The target is the 3-hydroxyacyl-[acyl-carrier-protein] dehydratase FabZ from Wolbachia pipientis wMel.

Target sequence: MQFNISDIIKTLPHSYPFLLVDRVIECDPGKSIKAIKNVTFNEPFFIGHFPGHPIMPGVLIIESLAQASAICVLGKETIENKVVYLRSIENAKFRKLVTPGDTLILQANIQSVCLGVYKFRCIASVSEEKVAEATISAVLQNK

Starting antibody Fv, numbered sequentially along each chain: VH: QITLKESGPTLVKPTQTLTLTCTFSGFSLSTSIYNHSWIRQPPGKALEWLASILASGINKYNPSLKSRLTVTKDTSKNQVVLTMTNMDPVDTATYYCARQFSDNIDYWGQGTLVTVSS VL: DIQMTQSPSSLSTSVGDRVTITCRASQDIDDFLAWYQQKPGKAPKLLIYDATNLQSGVASRFSGSGSGTDFTFTISSLQPEDVATYFCQQNFKRPYTFGQGTKLEIK

The two are predicted to dock like this:
């Protein structure tokens, strides 16, 4: 299952400039996802992080992984009156800097599902090298 | 529930070719997020990584054994196959298949003992 | 190749005791180390990844520490179901290599 940007905009409540997933290459709903975030020089967060020294904030790499995980939970088959919230971030590590021109590959793999709580092990990579990882829990709830 | 099961001969004569099959249940091998590996353990010795098929489709082999190893993936049968040529008694081991996420093995098969003797 | 040296090769102790197993890498592997448990007649199971991170669904009595070349696996209070062989593995550089294992038994 693949998502273009139009599909993602319909799936997630996020919008510019806080929508941080550009494409889904592959998704098995509720189980795994592989997605892309292109990191360009025009990103708003480079204004402040850091002047003259553009580096993607590590917390926004984690946010990108959380958004990919949320797409994985929701899927293209609309679950009407459902929303996904971030519940926890565990074991976060930042291994390499991410700079303008990088393409992030965002991957999430299901670890457990209990009572609408989905726990994913997540990695972000650039050119097949891990740049960040975390375990992210998300909650599927009724609106 | 995800399970991996190795199958193939348990006894092989020296110089013969070993073919082992790993059959996956509970997920599809068409998923391009996981690596799939073969690992063996000779009696009384450490586990030895043999080969992987990466999520990208690239094969990686242990350099000490590369000339003897081939791995293939058949997504229609949900199987990964190891072929190892010119078997020798020192190749007697328990052979495991495995699935990896982020280069950590999250699921192992139960293993199959292969004995190489005359 | 990166050699992994695990010690002890076997260990016998009592229920409730603290268990410590060590693993040493022949070169710096950062935290790219995993610990696995294998009970007799069963498939191995991942316990610890990235040296210190507990795999989901694994009991909290298991822990890992270390970075660089020296790594420790600990069971804080041994339970009867923990009788198994334990392996470390590096995943820093291919070929990925394993410690020879520690067979854990109860006195």
């Amino acid at each position: 299952m693949q998502f273009n940007i139009s599909d993602i905009i319909k799936t997630l409540p996020h919008s510019y400039p806080f929508l941080l997933v550009d494409r889904v290459i592959e998704c098995d709903p509720g189980k795994s996802i592989k997605a892309i975030k292109n990191v360009t020089f025009n990103e708003p967060f480079f204004i402040g992080h850091f002047p003259g020294h553009p580096i993607m904030p590590g917390v926004l790499i984690i946010e990108s992984l959380a958004q990919a995980s949320a797409i994985c939970v929701l899927g293209k088959e609309t679950i009407e009156n459902k929303v996904v919230y971030l519940r926890s971030i565990e074991n976060a590590k930042f291994r390499k800097l991410v700079t303008p021109g990088d393409t992030l590959i965002l991957q999430a793999n299901i670890q457990s599902v209990c009572l609408g709580v989905y726990k994913f092990r997540c990695i972000a990579s650039v050119s097949e090298e891990k740049v960040a990882e975390a375990t992210i829990s998300a909650v599927l709830q009724n609106k | 529930q995800i399970t991996l099961k190795e199958s193939g001969p348990t006894l092989v004569k020296p110089t013969q070719t070993l073919t082992l099959t790993c059959t996956f249940s509970g997920f599809s091998l068409s998923t391009s997020i996981y690596n799939h590996s073969w690992i063996r353990q000779p009696p009384g010795k450490a586990l030895e990584w043999l080969a992987s098929i990466l999520a990208s489709g690239i094969n990686k082999y242990n350099p000490s054994l590369k000339s003897r190893l081939t791995v293939t993936k058949d997504t229609s049968k949900n199987q990964v196959v190891l072929t190892m040529t010119n078997m020798d008694p020192v190749d007697t081991a328990t052979y495991y298949c495995a699935r990896q996420f982020s280069d950590n093995i999250d699921y192992w098969g139960q293993g199959t003992l292969v004995t190489v003797s005359s | 190749d990166i050699q992994m040296t695990q010690s002890p090769s076997s260990l016998s102790t009592s229920v409730g005791d603290r268990v410590t197993i060590t693993c040493r890498a022949s070169q710096d592997i950062d935290d790219f180390l995993a610990w696995y448990q294998q009970k007799p007649g069963k498939a191995p199971k991942l316990l610890i990844y990235d040296a210190t991170n507990l795999q989901s669904g694994v009991a909290s009595r298991f822990s890992g520490s270390g970075s660089g070349t020296d790594f420790t696996f600990t069971i804080s209070s041994l339970q009867p179901e923990d009788v198994a062989t334990y392996f470390c593995q590096q995943n820093f550089k291919r070929p990925y290599t394993f410690g020879q294992g520690t067979k854990l038994e109860i006195k």

All structures here, and all judgments of whether a mutation strengthens, weakens or preserves binding, are computed rather than measured.

The first variant pairs VL F32→Q in CDR-L1 with VL S56→Q in CDR-L2. The phenylalanine rests against target R95, while the serine only grazes target Q111, S112 and K119. Predicted binding is essentially unchanged, so the starting design remains the parent sequence. VL Q56 settles against target Q111 and S112, but VL Q32 gives up close contact with target R95, and the effects may cancel.

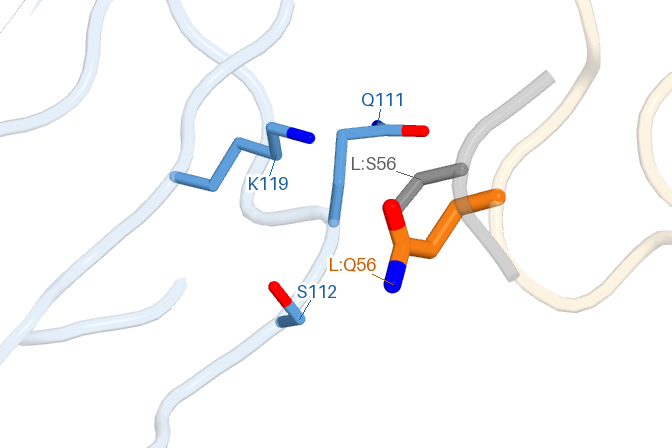
VL S56→Q near target Q111, S112 and K119, with the old side chain gray, the new one orange and target residues blue. Dashes in these pictures mark polar contacts in a single prediction; only those that persist from model to model count as bonds in the text.

VH S102→V changes a CDR-H3 serine that touches target I123 and hydrogen-bonds to target K130. The mutation is computed to be favorable and enters the parent sequence. Valine lies against target Q107 and I123, and neighboring VH D103 gains a salt bridge to target K130. A small hydrophobic group probably suits the isoleucine better than a hydroxyl does, while the lysine still finds a partner.

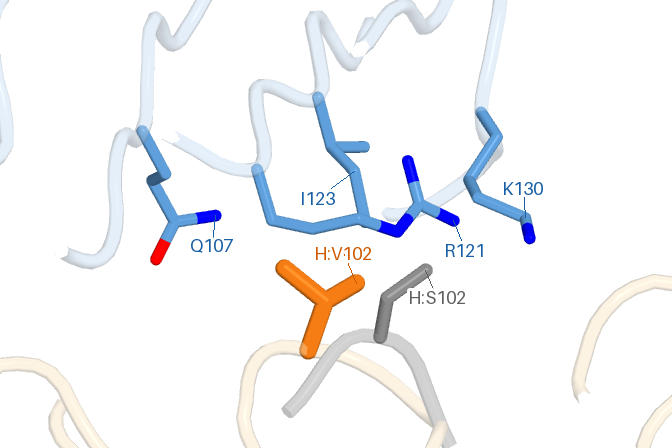
VH S102→V among target Q107, R121, I123 and K130.

Next door, VH F101→Y adds a hydroxyl to a ring that covers target Q107, A108, N109, R121 and I123, all in strands. The prediction is neutral, and phenylalanine stays. Tyrosine keeps those contacts and hydrogen-bonds to the target backbone at Q107, A108 and R121. These bonds may only repay the cost of taking the hydroxyl out of water.

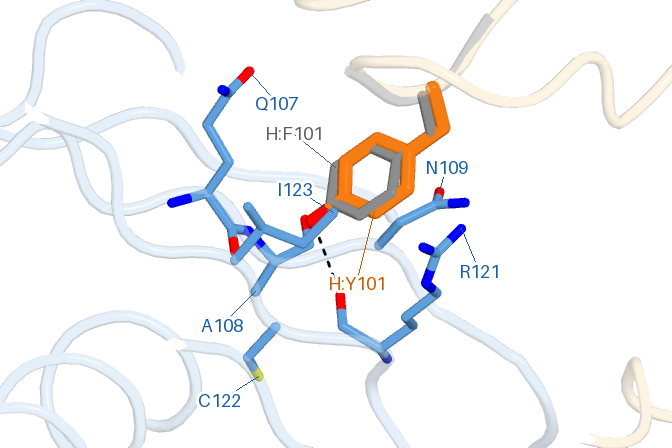
VH F101→Y with target Q107, A108, N109, R121 and I123.

VH K60→R in CDR-H2 comes with VL N53→T and VL Q55→E in CDR-L2. The asparagine contacts target N91, while the lysine and glutamine just reach target E128 and Q111, respectively. Computed binding holds level, and none is kept. VH R60 forms a salt bridge with target E128, whereas both new VL residues make only faint contact. An added ion pair may be worth little where water competes for the charges.

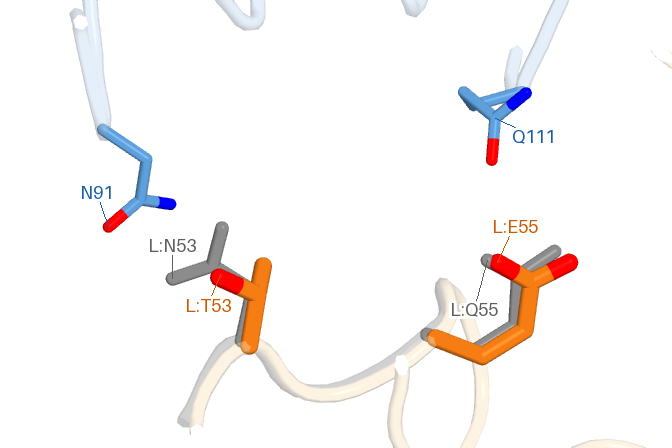
VL N53→T and VL Q55→E beside target N91 and Q111.

Another variant combines VH Y34→N in CDR-H1 with VH R99→Q and VH D103→V in CDR-H3. The tyrosine leans on target S32 and N109 and hydrogen-bonds to the latter, the arginine skims target N109, and the aspartate pairs with target K130. The result is a large predicted loss, and the parent sequence stands. VH N34 keeps a hydrogen bond but lacks the ring's packing, VH V103 cannot form the salt bridge, and VH Q99 has no stable target contact. VH D106 also loses its bond to target N109. Any of these could contribute.

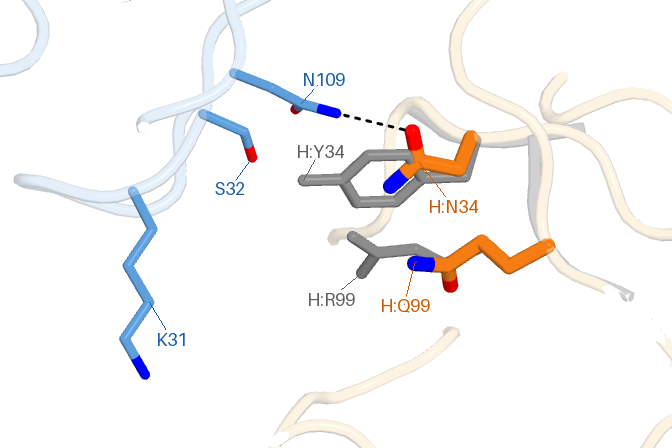
VH Y34→N and VH R99→Q near target K31, S32 and N109.

VL N91→D alters a CDR-L3 residue with no lasting target contact. It is computed to be neutral and is set aside. The aspartate does not engage the target either. Salt bridges from VH D103 and VL D50 to target K130 disappear, which suggests that they are dispensable.

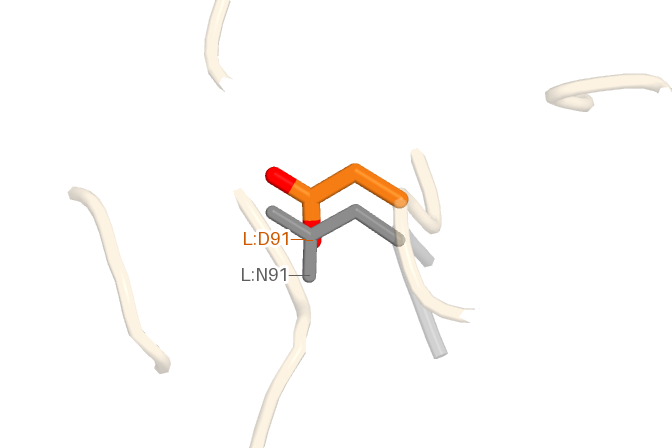
VL N91→D, with no target residue close enough to be drawn.

VL F32→Y and VL N53→T change a ring lying against target R95 and K130 and an asparagine touching target N91. A slight predicted gain brings both into the parent sequence. The new side chains keep the same partners, so the contacts neither explain the gain nor show which mutation supplies it.

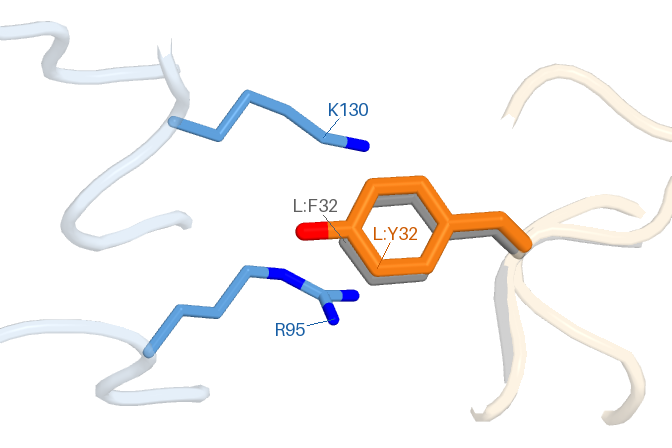
VL F32→Y beside target R95 and K130.

VL T52→D in CDR-L2 and VL F92→K in CDR-L3 replace residues that make no consistent contact with FabZ. The prediction hardly moves, and neither is retained. VL D52 forms a salt bridge with target K93, while VL K92 stays unengaged. Since VL D31 already pairs with that target lysine, a second acid may be redundant.

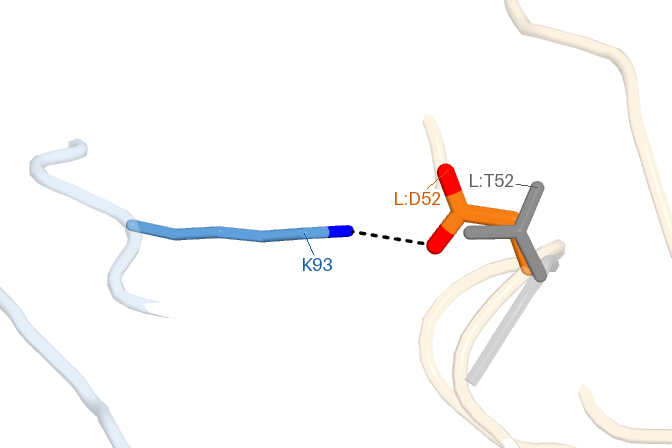
VL T52→D next to target K93.

VH V102→L enlarges the side chain that sits against target Q107 and I123. This is computed to be strongly unfavorable, so valine stays. The complex can no longer be modelled reliably, leaving no new contacts to interpret. Taken with the serine result, this suggests a site that rewards a compact hydrophobic group but cannot accommodate leucine's longer shape.

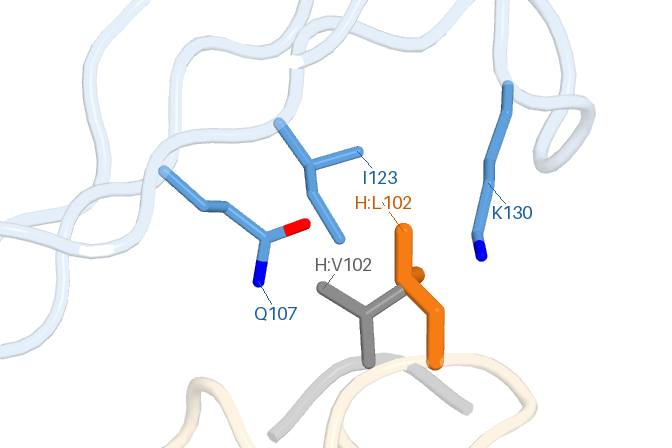
VH V102→L with target Q107, I123 and K130.

VH Y34→V is paired with VL D31→N in CDR-L1. The tyrosine contacts target S32 and N109, and the aspartate forms salt bridges with target loop residues K93 and R95. The predicted loss is large, and the pair is dropped. The antibody's placement becomes uncertain. Removing either the ring or the charge could be responsible, and this variant cannot separate them.

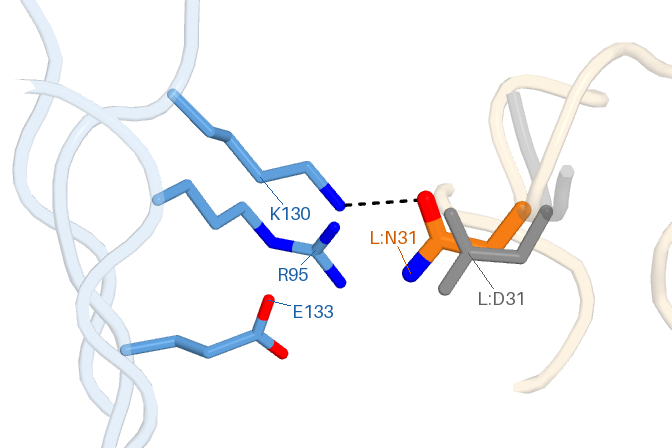
VL D31→N near target R95, K130 and E133, with the old binder laid onto the new pose.

VL T52→D now appears alone, again replacing a threonine with no stable target partner. Modelled binding stays about the same, as does the parent sequence. The salt bridge to target K93 forms again, so its earlier lack of benefit probably was not caused by the accompanying mutation.

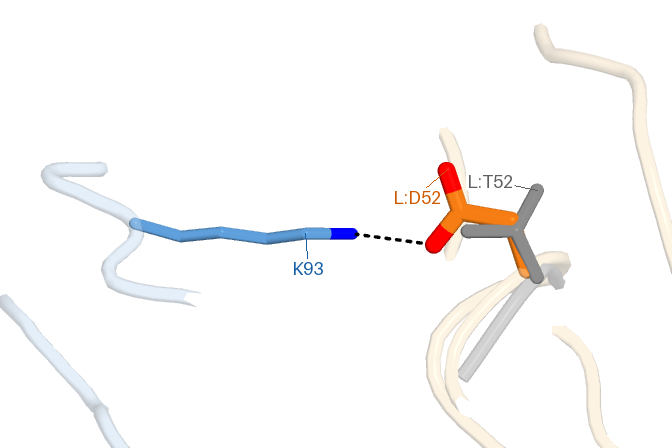
VL T52→D and target K93.

VH N104→T in CDR-H3 comes with VL N91→D and VL F92→K. The VH asparagine hydrogen-bonds to target R121, while neither VL residue steadily touches FabZ. The combination is computed to be slightly favorable, and all three join the parent sequence. VH T104 keeps the hydrogen bond and adds packing against the arginine, the VL pair remains unengaged, and the salt bridges to target K130 are lost. The added packing is a plausible reason, but no variant isolates it.

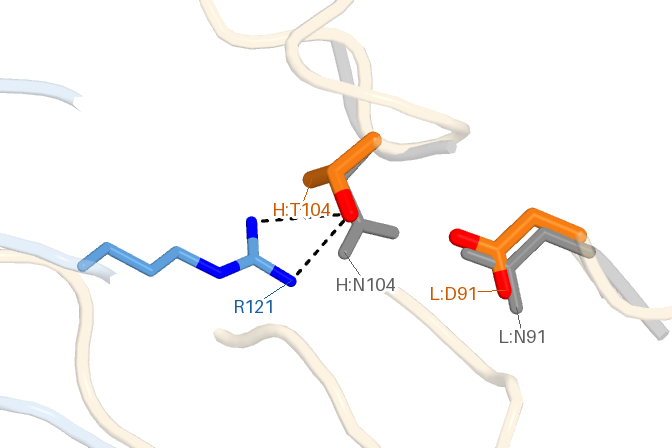
VH N104→T and VL N91→D with target R121.

The next variant combines VH F101→Y with the reversions VL Y32→F and VL T53→N. VH F101 covers its strand patch, VL Y32 meets target R95 and K130, and VL T53 now only brushes target N91 and K93. No clear change is predicted, and the parent sequence is kept. VH Y101 again bonds to the target backbone, VL F32 keeps the same partners, and VL N53 contacts target N91, while VH D106 loses its bond to target N109. Small effects may offset one another.

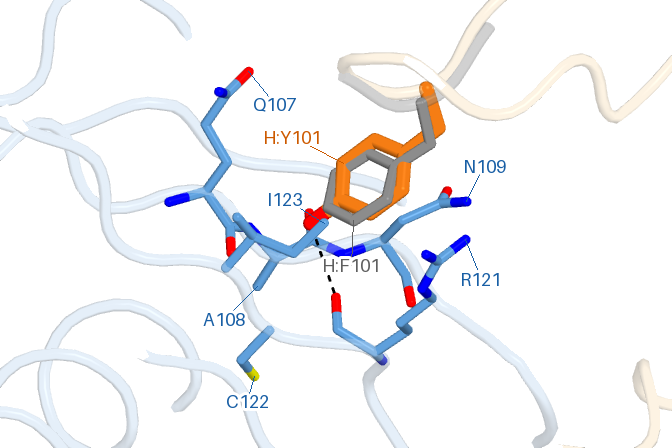
VH F101→Y amid target Q107, A108, N109, R121 and I123.

VH T31→L replaces a CDR-H1 threonine that rests on target E26. The mutation is computed to be unfavorable and is not kept. Leucine touches both target E26 and D28, while VH I33 loses contact with target K34. A larger hydrophobic group probably suits these two acids poorly, and it may also shift the loop.

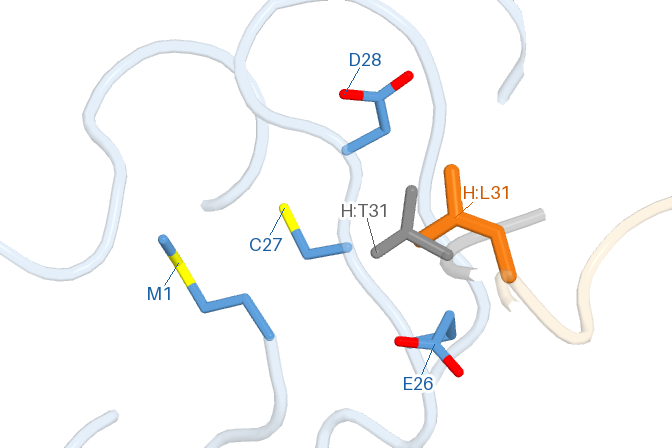
VH T31→L near target M1, E26, C27 and D28.

VH T104→Q lengthens a residue that both lies against target R121 and hydrogen-bonds to it. Predicted binding is preserved, and threonine remains. Glutamine retains the packing without the hydrogen bond, suggesting that the bond is not essential here.

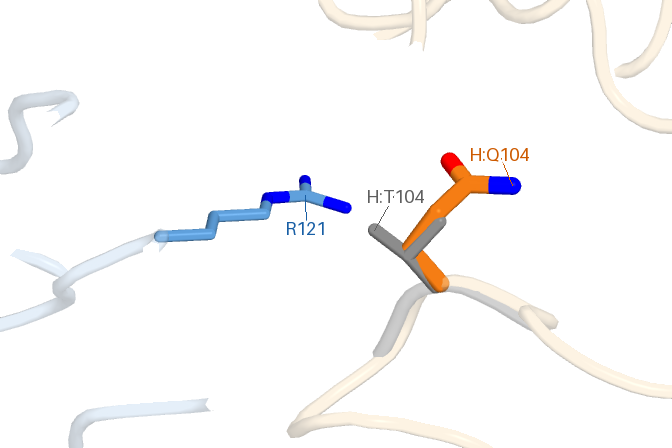
VH T104→Q beside target R121.

VH I33→S shrinks a CDR-H1 side chain that spans target E26, S32, I33 and K34. A predicted loss follows, so isoleucine stays. Serine keeps only target K34, and VH T31 trades its contact with target E26 for a backbone hydrogen bond to target D28. Isoleucine's bulk likely covers this strand surface in a way that serine cannot.

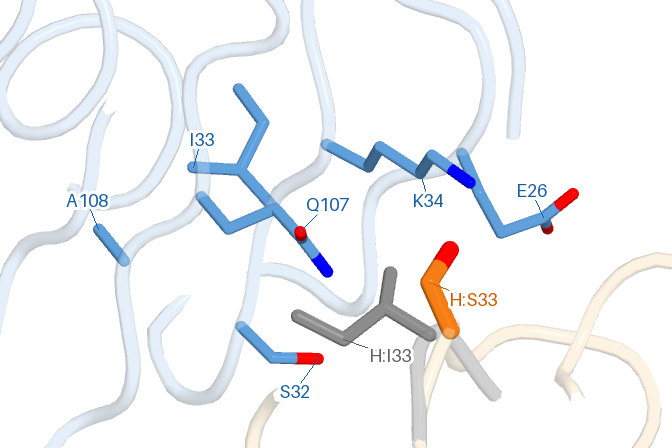
VH I33→S with target E26, S32, I33 and K34.

VH K60→N removes a charge that only just reaches target E128. The computed effect is negligible, and lysine is retained. Asparagine makes no persistent target contact. Together with the earlier arginine variant, this suggests that the position contributes little.

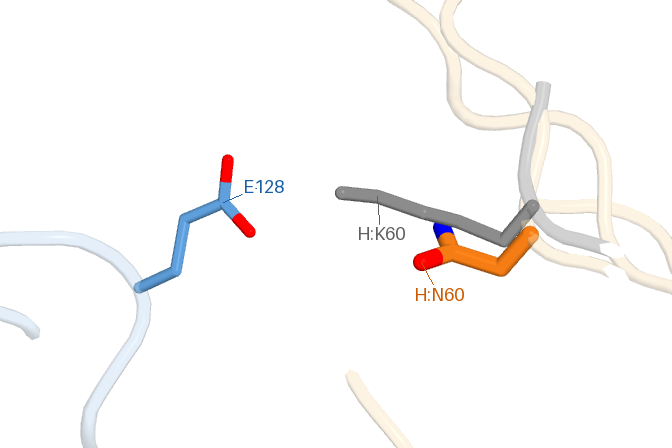
VH K60→N near target E128.

VH Y34→T is combined with VL D50→W in CDR-L2. The tyrosine engages target S32 and N109. The aspartate pairs with target R95, makes a backbone hydrogen bond with target K93, and sits near the like charge of target E133. The variant is computed to be strongly unfavorable and is discarded. VH T34 scarcely reaches target N109, while VL W50 lies against target R121 and E133 and hydrogen-bonds to the latter. These new contacts apparently cannot make up for the lost ring, the lost salt bridge, or both.

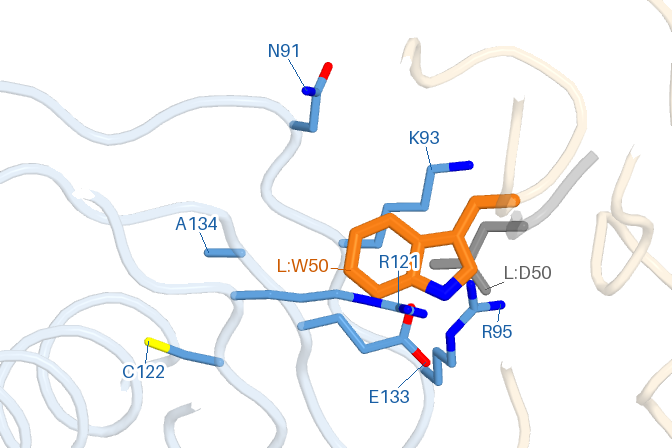
VL D50→W among target K93, R95, R121 and E133.

The best design overall carries VH S102→V and N104→T together with VL F32→Y, N53→T, N91→D and F92→K. It shows a large predicted gain over the start, and its interface is modelled with confidence.

Final sequence: VH: QITLKESGPTLVKPTQTLTLTCTFSGFSLSTSIYNHSWIRQPPGKALEWLASILASGINKYNPSLKSRLTVTKDTSKNQVVLTMTNMDPVDTATYYCARQFVDTIDYWGQGTLVTVSS VL: DIQMTQSPSSLSTSVGDRVTITCRASQDIDDYLAWYQQKPGKAPKLLIYDATTLQSGVASRFSGSGSGTDFTFTISSLQPEDVATYFCQQDKKRPYTFGQGTKLEIK

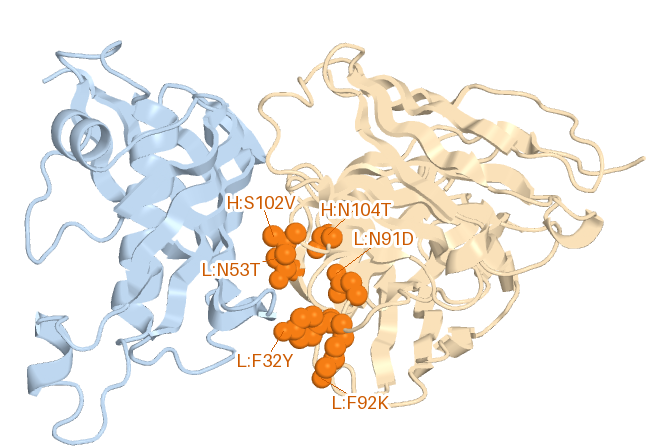
The whole final complex, with the target pale blue, the binder pale orange and side chains that differ from the start as orange spheres.

Against FabZ, the predictions favor close packing on the target's strands. In CDR-H3, that means phenylalanine or tyrosine at VH 101, a compact valine at VH 102 against target I123, and threonine or glutamine at VH 104 against target R121. In CDR-H1, they favor a small polar threonine at VH 31 beside target E26 and a bulky isoleucine at VH 33. Tyrosine at VH 34, over target N109, also looks worth keeping: every variant replacing it shows a large predicted loss, although each carries other mutations.

On the light chain, the favored design places aspartates at VL 31 and 50 against the basic target loop bearing K93 and R95, with an aromatic ring at VL 32 alongside, though their separate contributions remain unresolved. Extra salt bridges to target K93 or E128 bring no evident predicted benefit. The clearest things to avoid are leucine at VH 102, leucine beside the target's acids at VH 31, and shrinking VH 33 to serine.